# Side-chain swaps in an antibody Fv against a DUF4314 domain-containing protein

Target, a DUF4314 domain-containing protein: MKPISKERLAHLRKQYPAGARVQLLWMDDMQAPPTGTKGTVWGVDDTGSIMVQWDNGSSLNVVYGIDSCKVIDEKSREEA

Starting Fv, with VH and VL each numbered sequentially: VH: QVQLVQSGAEVKKPGSSVKVSCKASGGTFSRSGVSWVRQAPGQGLEWMGGILTLSETTNYAQKFQGRVTITADESTSTAYMELSSLRSEDTAVYYCARPDIFTEEISVIWGQGTMVTVSS VL: DIQMTQSPSTLSASVGDRVTITCRASRDIYESLAWYQQKPGKAPKLLIYLADDLKSGVPSRFSGSGSGTEFTLTISSLQPDDFATYYCQQHESMIDWTFGGGTKVEIK

Predicted complex (target, then binder):
């Protein structure tokens, strides 16, 4: 695996800003949260890993080129 | 577009083994898992096991534990499934399937299937 | 060790009918449920993932619902192309899958 380019890293940081809500699609880790687990991004590190606090308590990163997630829009959940 | 091409049909005798190959071409490959799914004639889909190709970590369905071995060769973008101690009940079409991690939805790429016939 | 129980196993319907297929998981799988369509001689085609997310390119007459242990696939108005066998599948991890027994949808 080659190092992430500065251009790709900047793009990832724009795509996954701190506070973004994401949903896990695939993770190459036996300790991964279940597919579909939601979490909140708190940053993208210098290697391009998306740092996520998952709602189930996990803090495993989404590693660029290995794992995947999608940004989600969590409308209508907040009126409690 | 990534395609999965499986090895050709096989006719085997009971008690022997079969090894089916699954080669990825036309895209990114070795960073995803590979699952193997079979389907006996007129029957449903049955997951056999899978491998995380980077770490080579395997997971097998309990029914096949001890008879199935799944491997991957990153240098050729090829996964393999070997089933030993074949019985007539193992007659089926065997599929490989790979998650596609480069989309923003769940996406799975399937091979064309490999018919394995076990008969005396 | 998850078991996926799908019903009915066979269903006869006419073009235009509303078709409902159910799937029950032996334990809580949250939303990690997919629906596949399969026609004879072909590999399965993914229709719905995460219980209710429609794959791009799949007609909007297909919809999914449910969470936890109970899930439903609905075809709002059956079309000739929809006569096929449908499978639910738990997809909690990249290499831990379980399929339901299938539902064959036949022309009445």
């Amino acid at each position: 695996m080659k190092p992430i380019s500065k251009e790709r890293l900047a793009h990832l940081r724009k795509q996954y800003p701190a506070g973004a809500r994401v949903q896990l699609l695939w993770m190459d880790d036996m300790q991964a949260p279940p597919t579909g687990t939601k979490g909140t991004v708190w940053g993208v590190d210098d290697t391009g890993s998306i740092m996520v606090q998952w709602d189930n308590g996990s803090s495993l990163n989404v590693v660029y080129g290995i794992d995947s997630c999608k940004v989600i829009d969590e409308k209508s959940r907040e009126e409690a | 577009q990534v395609q999965l091409v499986q090895s050709g049909a096989e006719v085997k005798k009971p008690g022997s083994s079969v090894k089916v190959s699954c080669k990825a071409s036309g895209g990114t490959f070795s960073r995803s898992g590979v699952s193997w799914v079979r389907q006996a004639p007129g029957q449903g889909l049955e997951w056999m096991g899978g491998i995380l190709t980077l770490s080579e970590t395997t997971n097998y369905a309990q029914k096949f534990q001890g008879r199935v071995t799944i491997t991957a060769d990153e240098s050729t973008s090829t996964a393999y499934m070997e089933l030993s101690s074949l019985r007539s009940e193992d007659t089926a079409v065997y599929y490989c399937a790979r998650p596609d991690i480069f989309t923003e939805e769940i996406s799975v790429i399937w091979g064309q299937g490999t018919m394995v016939t076990v008969s005396s | 060790d998850i078991q996926m129980t799908q019903s009915p196993s066979t269903l006869s319907a006419s073009v235009g009918d509303r078709v409902t297929i159910t799937c029950r998981a032996s334990r809580d799988i949250y939303e990690s449920l997919a629906w596949y369509q399969q026609k004879p001689g072909k590999a399965p085609k993914l229709l719905i993932y995460l219980a209710d997310d429609l794959k791009s390119g799949v007609p909007s007459r297909f919809s999914g619902s449910g969470s936890g242990t109970e899930f439903t696939l609905t075809i709002s108005s059956l079309q000739p192309d929809d006569f096929a066998t449908y499978y639910c599948q738990q997809h909690e991890s990249m290499i831990d899958w379980t399929f339901g027994g299938g539902t064959k949808v036949e022309i009445k």

All structures and outcomes here are computed, with a prediction model's interface score standing in for experiment.

## Round 1: VH S107K

With VH S107K, in CDR-H3, predicted binding is essentially unchanged. Serine only grazes target W26, and the longer, charged lysine does no more. The starting design remains the parent sequence.

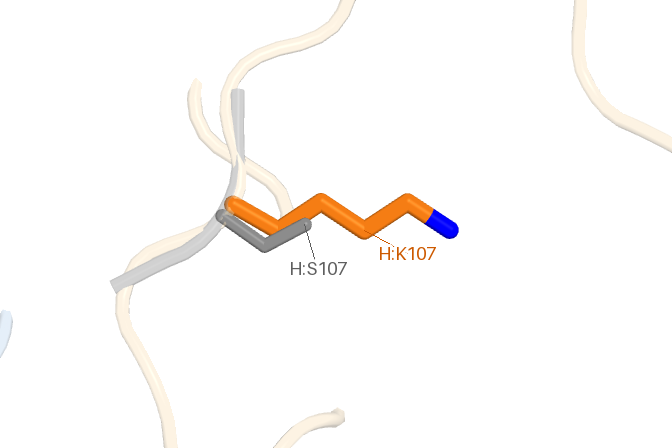
VH S107K, with no target residue near enough to draw; close-ups show old side chains in gray, new ones in orange and target residues in blue. Each close-up shows one of several predicted models, with close polar atoms joined by dashes; the text counts only contacts that most of the models share.

## Round 2: VL S32G + L50Y

Computed binding goes down sharply with VL S32G + L50Y. In the parent, S32 of CDR-L1 hydrogen-bonds to the backbone of target T35, while L50 of CDR-L2 rests against target Q23, T35 and G36. The variant cannot be placed reliably. Glycine removes a hydroxyl and tyrosine may crowd the surface, so either could be responsible.

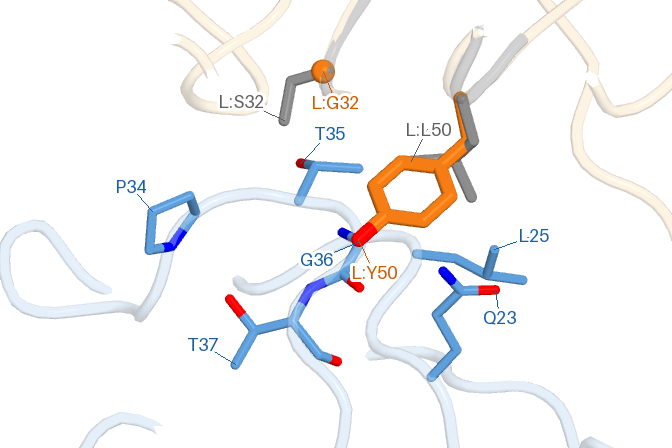
VL S32G + L50Y overlaid on the parent pose, near target Q23, T35 and G36.

## Round 3: VH I106P

VH I106P makes the modelled interaction much weaker. The CDR-H3 isoleucine lies against L25 and W26 on a target strand; with proline, the model finds no dependable pose. Proline has less reach and restricts the backbone, so it may both uncover this hydrophobic patch and distort the loop.

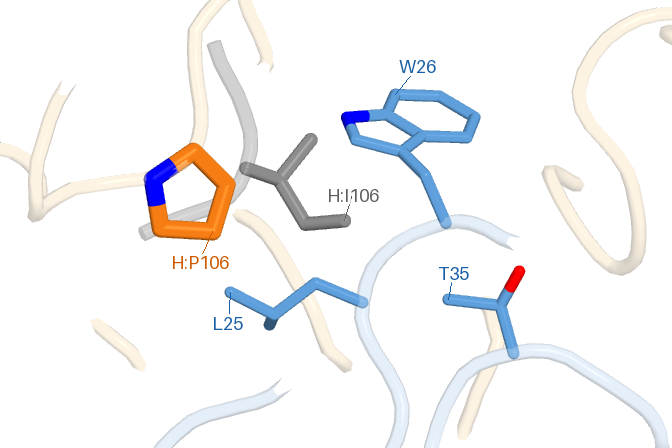
VH I106P overlaid on the parent pose, beside target L25 and W26.

## Round 4: VH D100L

Predicted affinity is lower with VH D100L. This CDR-H3 aspartate only brushes target W26, yet the leucine variant has no trustworthy placement. The contacts do not explain the loss, though aspartate might help shape the loop.

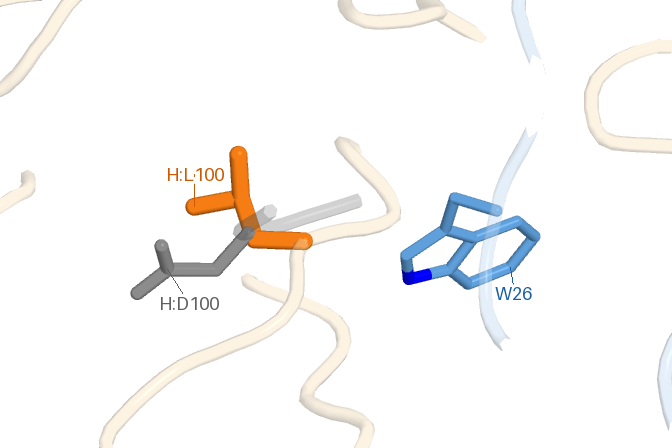
VH D100L overlaid on the parent pose, near target W26.

## Round 5: VH I101S + VL Y49E

The pair VH I101S + VL Y49E is inferior by the score. I101 in CDR-H3 nestles against target W26, G65 and I66, whereas Y49, in the VL framework, has only marginal contact with target K70. The variant's pose is uncertain. Serine gives up nonpolar surface and glutamate replaces a framework aromatic with a charge, but their effects cannot be separated.

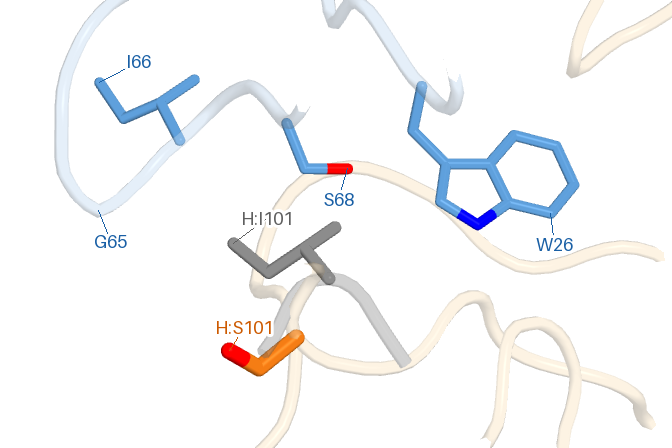
VH I101S overlaid on the parent pose, among target W26, G65, I66 and S68.

## Round 6: VH P99Y + I106T

Predicted binding is greatly reduced by VH P99Y + I106T, both in CDR-H3. The parent's P99 sits against target W26, and I106 covers target L25 and W26. No convincing complex emerges after the swaps. Tyrosine may be too large for proline's place, and threonine too small and polar for the hydrophobic patch.

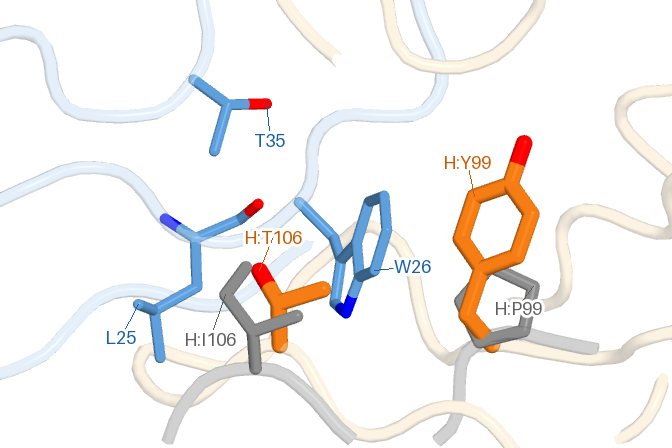
VH P99Y + I106T overlaid on the parent pose, by target L25 and W26.

## Round 7: VH L54R + I101N

VH L54R + I101N leaves predicted affinity about level. In CDR-H2, arginine keeps leucine's contact with target I66 and adds a salt bridge and a hydrogen bond to target D28, the latter to its backbone. N101 stays against target I66 and hydrogen-bonds to its backbone, but loses target W26 and G65. VL I95 also meets target M30. Gains and losses may cancel, and the parent sequence stays.

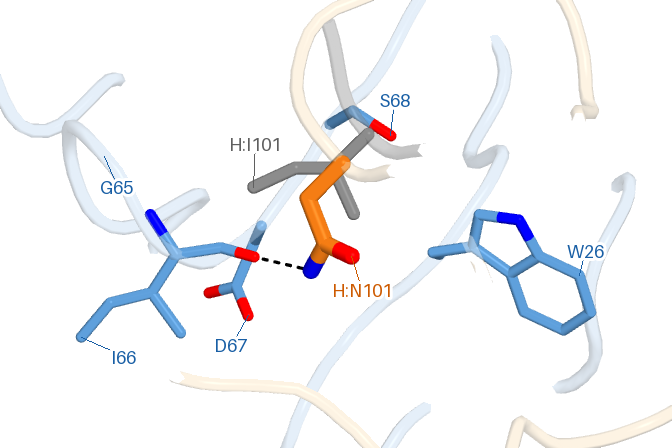
VH I101N with target W26, G65, I66, D67 and S68.

## Round 8: VH I101T + VL M94A

Computed binding goes up with VH I101T + VL M94A, which becomes the parent sequence. Threonine gives up target G65 but keeps W26 and I66, reaches D67 and S68, and hydrogen-bonds to the I66 backbone. Branched like isoleucine yet carrying a hydroxyl, it plausibly suits both the aromatic ring and the exposed backbone.

In CDR-L3, A94 retains methionine's contact with target W26 but not M27. Elsewhere, VH R31 forms a backbone hydrogen bond with target G65, VH F102 meets target Y64, and VL W97 meets target W26. Neither swap can take sole credit.

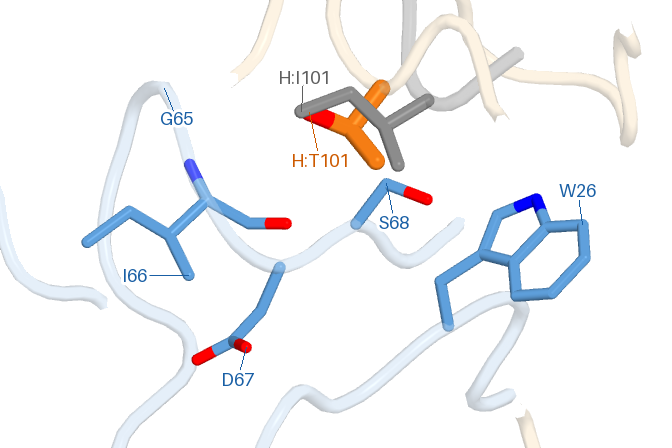
VH I101T with target W26, I66, D67 and S68.

## Round 9: VH L54R

With VH L54R alone, the modelled interaction gets stronger. Leucine offered nonpolar contact with target I66; arginine hydrogen-bonds to the backbone of target D28 and forms a salt bridge with target D67. A long, positive side chain appears to suit these acidic loops, which suggests that N101 offset its benefit in round 7, although the parent differed then. R54 is carried forward.

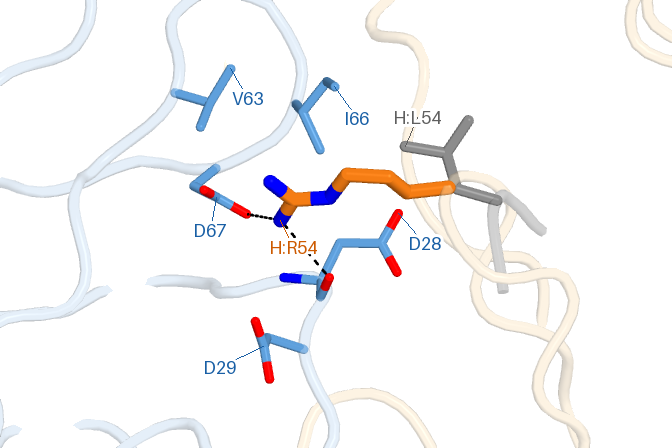
VH L54R with target D28, I66 and D67.

## Round 10: VH R31S + VL D53H

VH R31S + VL D53H lowers predicted affinity. R31 in CDR-H1 touches target M1 and pairs backbone to backbone with target G65, while serine merely skims target D28, G65 and I66. In CDR-L2, the salt bridge from D53 to target K70 becomes a hydrogen bond from histidine. Either loss could matter, and a new contact between VH I106 and target W26 does not compensate.

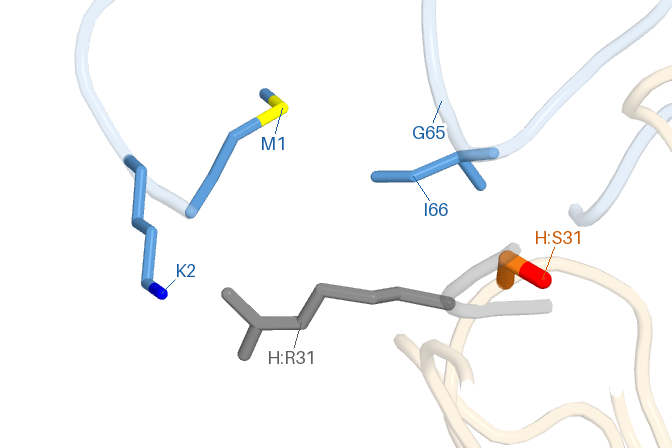
VH R31S near target M1, G65 and I66.

## Round 11: VH P99W

VH P99W is far inferior by the score. Proline's compact ring lies against target W26, and with tryptophan the model cannot settle on a complex. This single swap suggests that position 99 has little room or needs proline's rigidity, consistent with round 6.

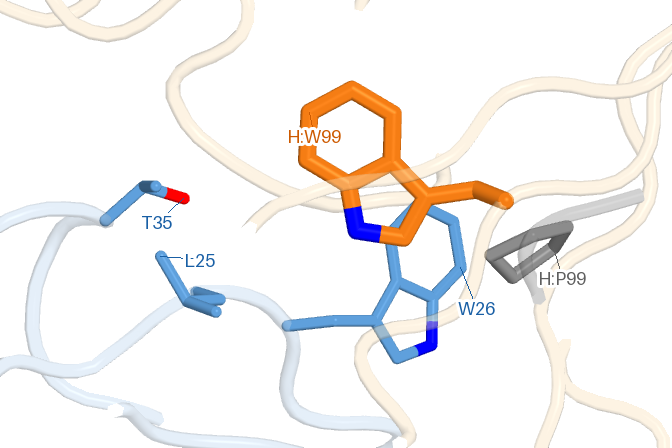
VH P99W overlaid on the parent pose, near target L25 and W26.

## Round 12: VH P99F + E104D

Computed binding goes down steeply for VH P99F + E104D. In the parent's CDR-H3, P99 contacts target W26 and E104 hydrogen-bonds to Q15 on a target helix. The variant's placement is unreliable. The shorter aspartate might not reach, but another aromatic at position 99 could explain the result by itself.

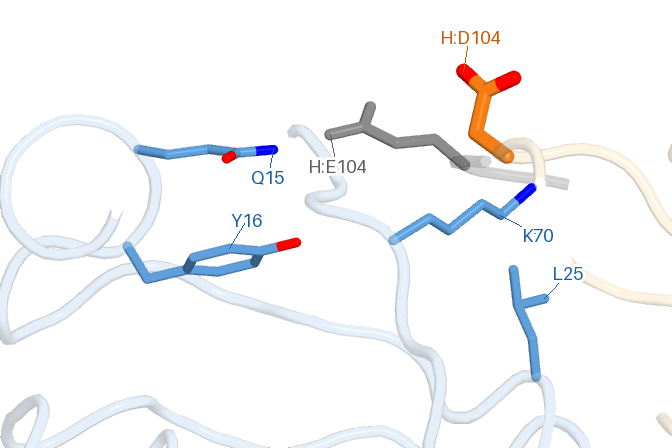
VH E104D near target Q15, Y16 and K70.

## Round 13: VH E104V + E105R

The modelled interaction gets far weaker with VH E104V + E105R, and no credible pose remains. Valine cannot reproduce the side-chain hydrogen bond from E104 to target Q15. E105 scarcely meets target L25, but together the swaps make CDR-H3 more positive, which may be unfavorable near target K70.

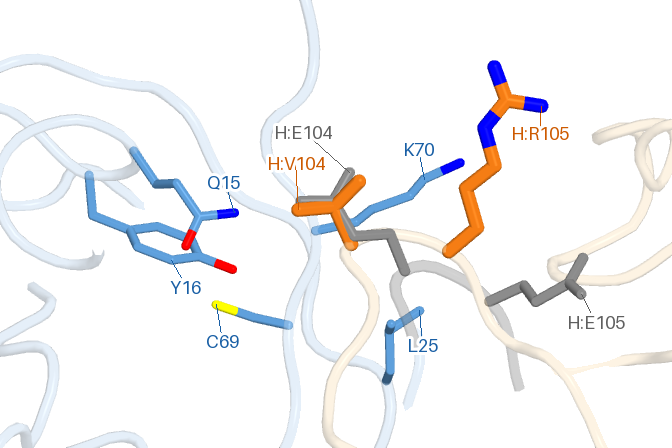
VH E104V + E105R near target Q15, L25 and K70.

## Round 14: VH R31H + F102G

VH R31H + F102G markedly reduces predicted binding. Histidine loses arginine's contact with target M1 and the backbone bond to G65, only brushing G65 and I66. Glycine in CDR-H3 makes no consistent contact where phenylalanine covered target Y64 and G65.

VH R54 and T101 also lose target D67, suggesting a looser grip on this whole loop. That apparently outweighs new contacts from the VH R54 backbone to target D28 and from VH I106 to target W26.

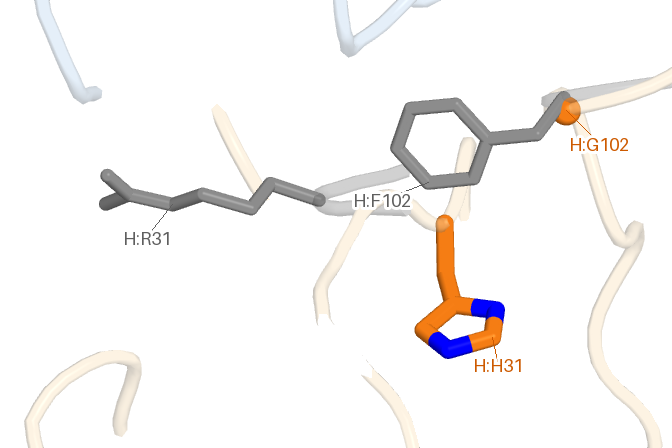
VH R31H + F102G, with the parent overlaid on the new pose and no target residue near enough to draw.

## Round 15: VH T53A + I106Y

Predicted binding is improved by VH T53A + I106Y, and both are kept. In CDR-H2, alanine loses threonine's side-chain hydrogen bond to target D28 but preserves the backbone one, and the VH R54 backbone now bonds to D28 too. Y106 spans target L25 and W26, where the current parent's isoleucine reaches only L25. A broad ring may cover this patch well, though neither swap is tested alone.

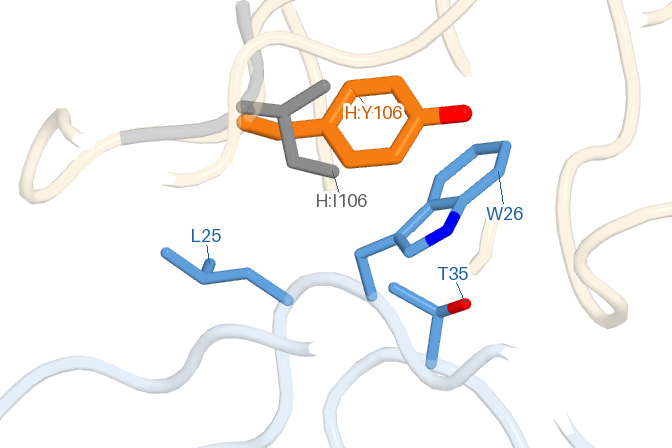
VH I106Y beside target L25, W26 and T35.

## What the predictions favor

The best design overall combines VH T53A + L54R + I101T + I106Y with VL M94A. Its interface is confidently modelled, and its predicted affinity is much higher than at the start.

Final sequence: VH: QVQLVQSGAEVKKPGSSVKVSCKASGGTFSRSGVSWVRQAPGQGLEWMGGILARSETTNYAQKFQGRVTITADESTSTAYMELSSLRSEDTAVYYCARPDTFTEEYSVIWGQGTMVTVSS VL: DIQMTQSPSTLSASVGDRVTITCRASRDIYESLAWYQQKPGKAPKLLIYLADDLKSGVPSRFSGSGSGTEFTLTISSLQPDDFATYYCQQHESAIDWTFGGGTKVEIK

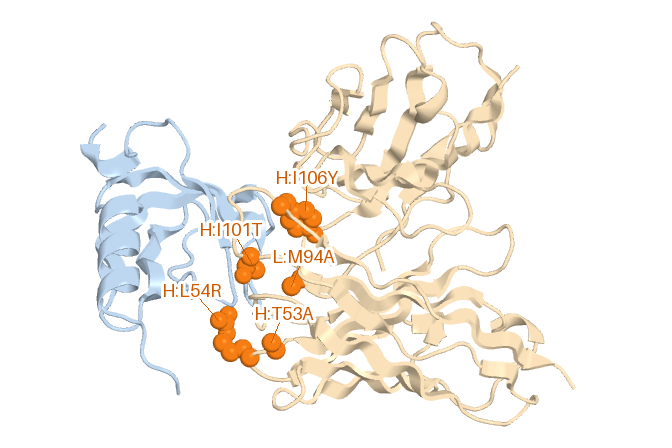
The final complex, with the target pale blue, the binder pale orange and side chains that differ from the start as orange spheres.

The predictions favor surrounding target W26 with well-fitted side chains: proline at VH 99, threonine at VH 101 and a large, mostly nonpolar residue at VH 106, supported by VL A94 and W97. The target's acidic loops suit arginine at VH 54, the only gain traced to a single swap. Its Y64–G65 stretch is held by the ring of VH F102 and the backbone of VH R31.

Other contacts persist from start to finish, though none is tested alone: VH E104 with target Q15, VL D53 with target K70, and VL S32, L50, H91 and E92 around target T35.

The clearest swaps to avoid are a bulky aromatic at VH 99, proline at VH 106 and leucine at VH 100. Paired swaps also caution against shrinking VH F102, replacing VH R31 or removing the acidic side chains facing target Q15 and K70.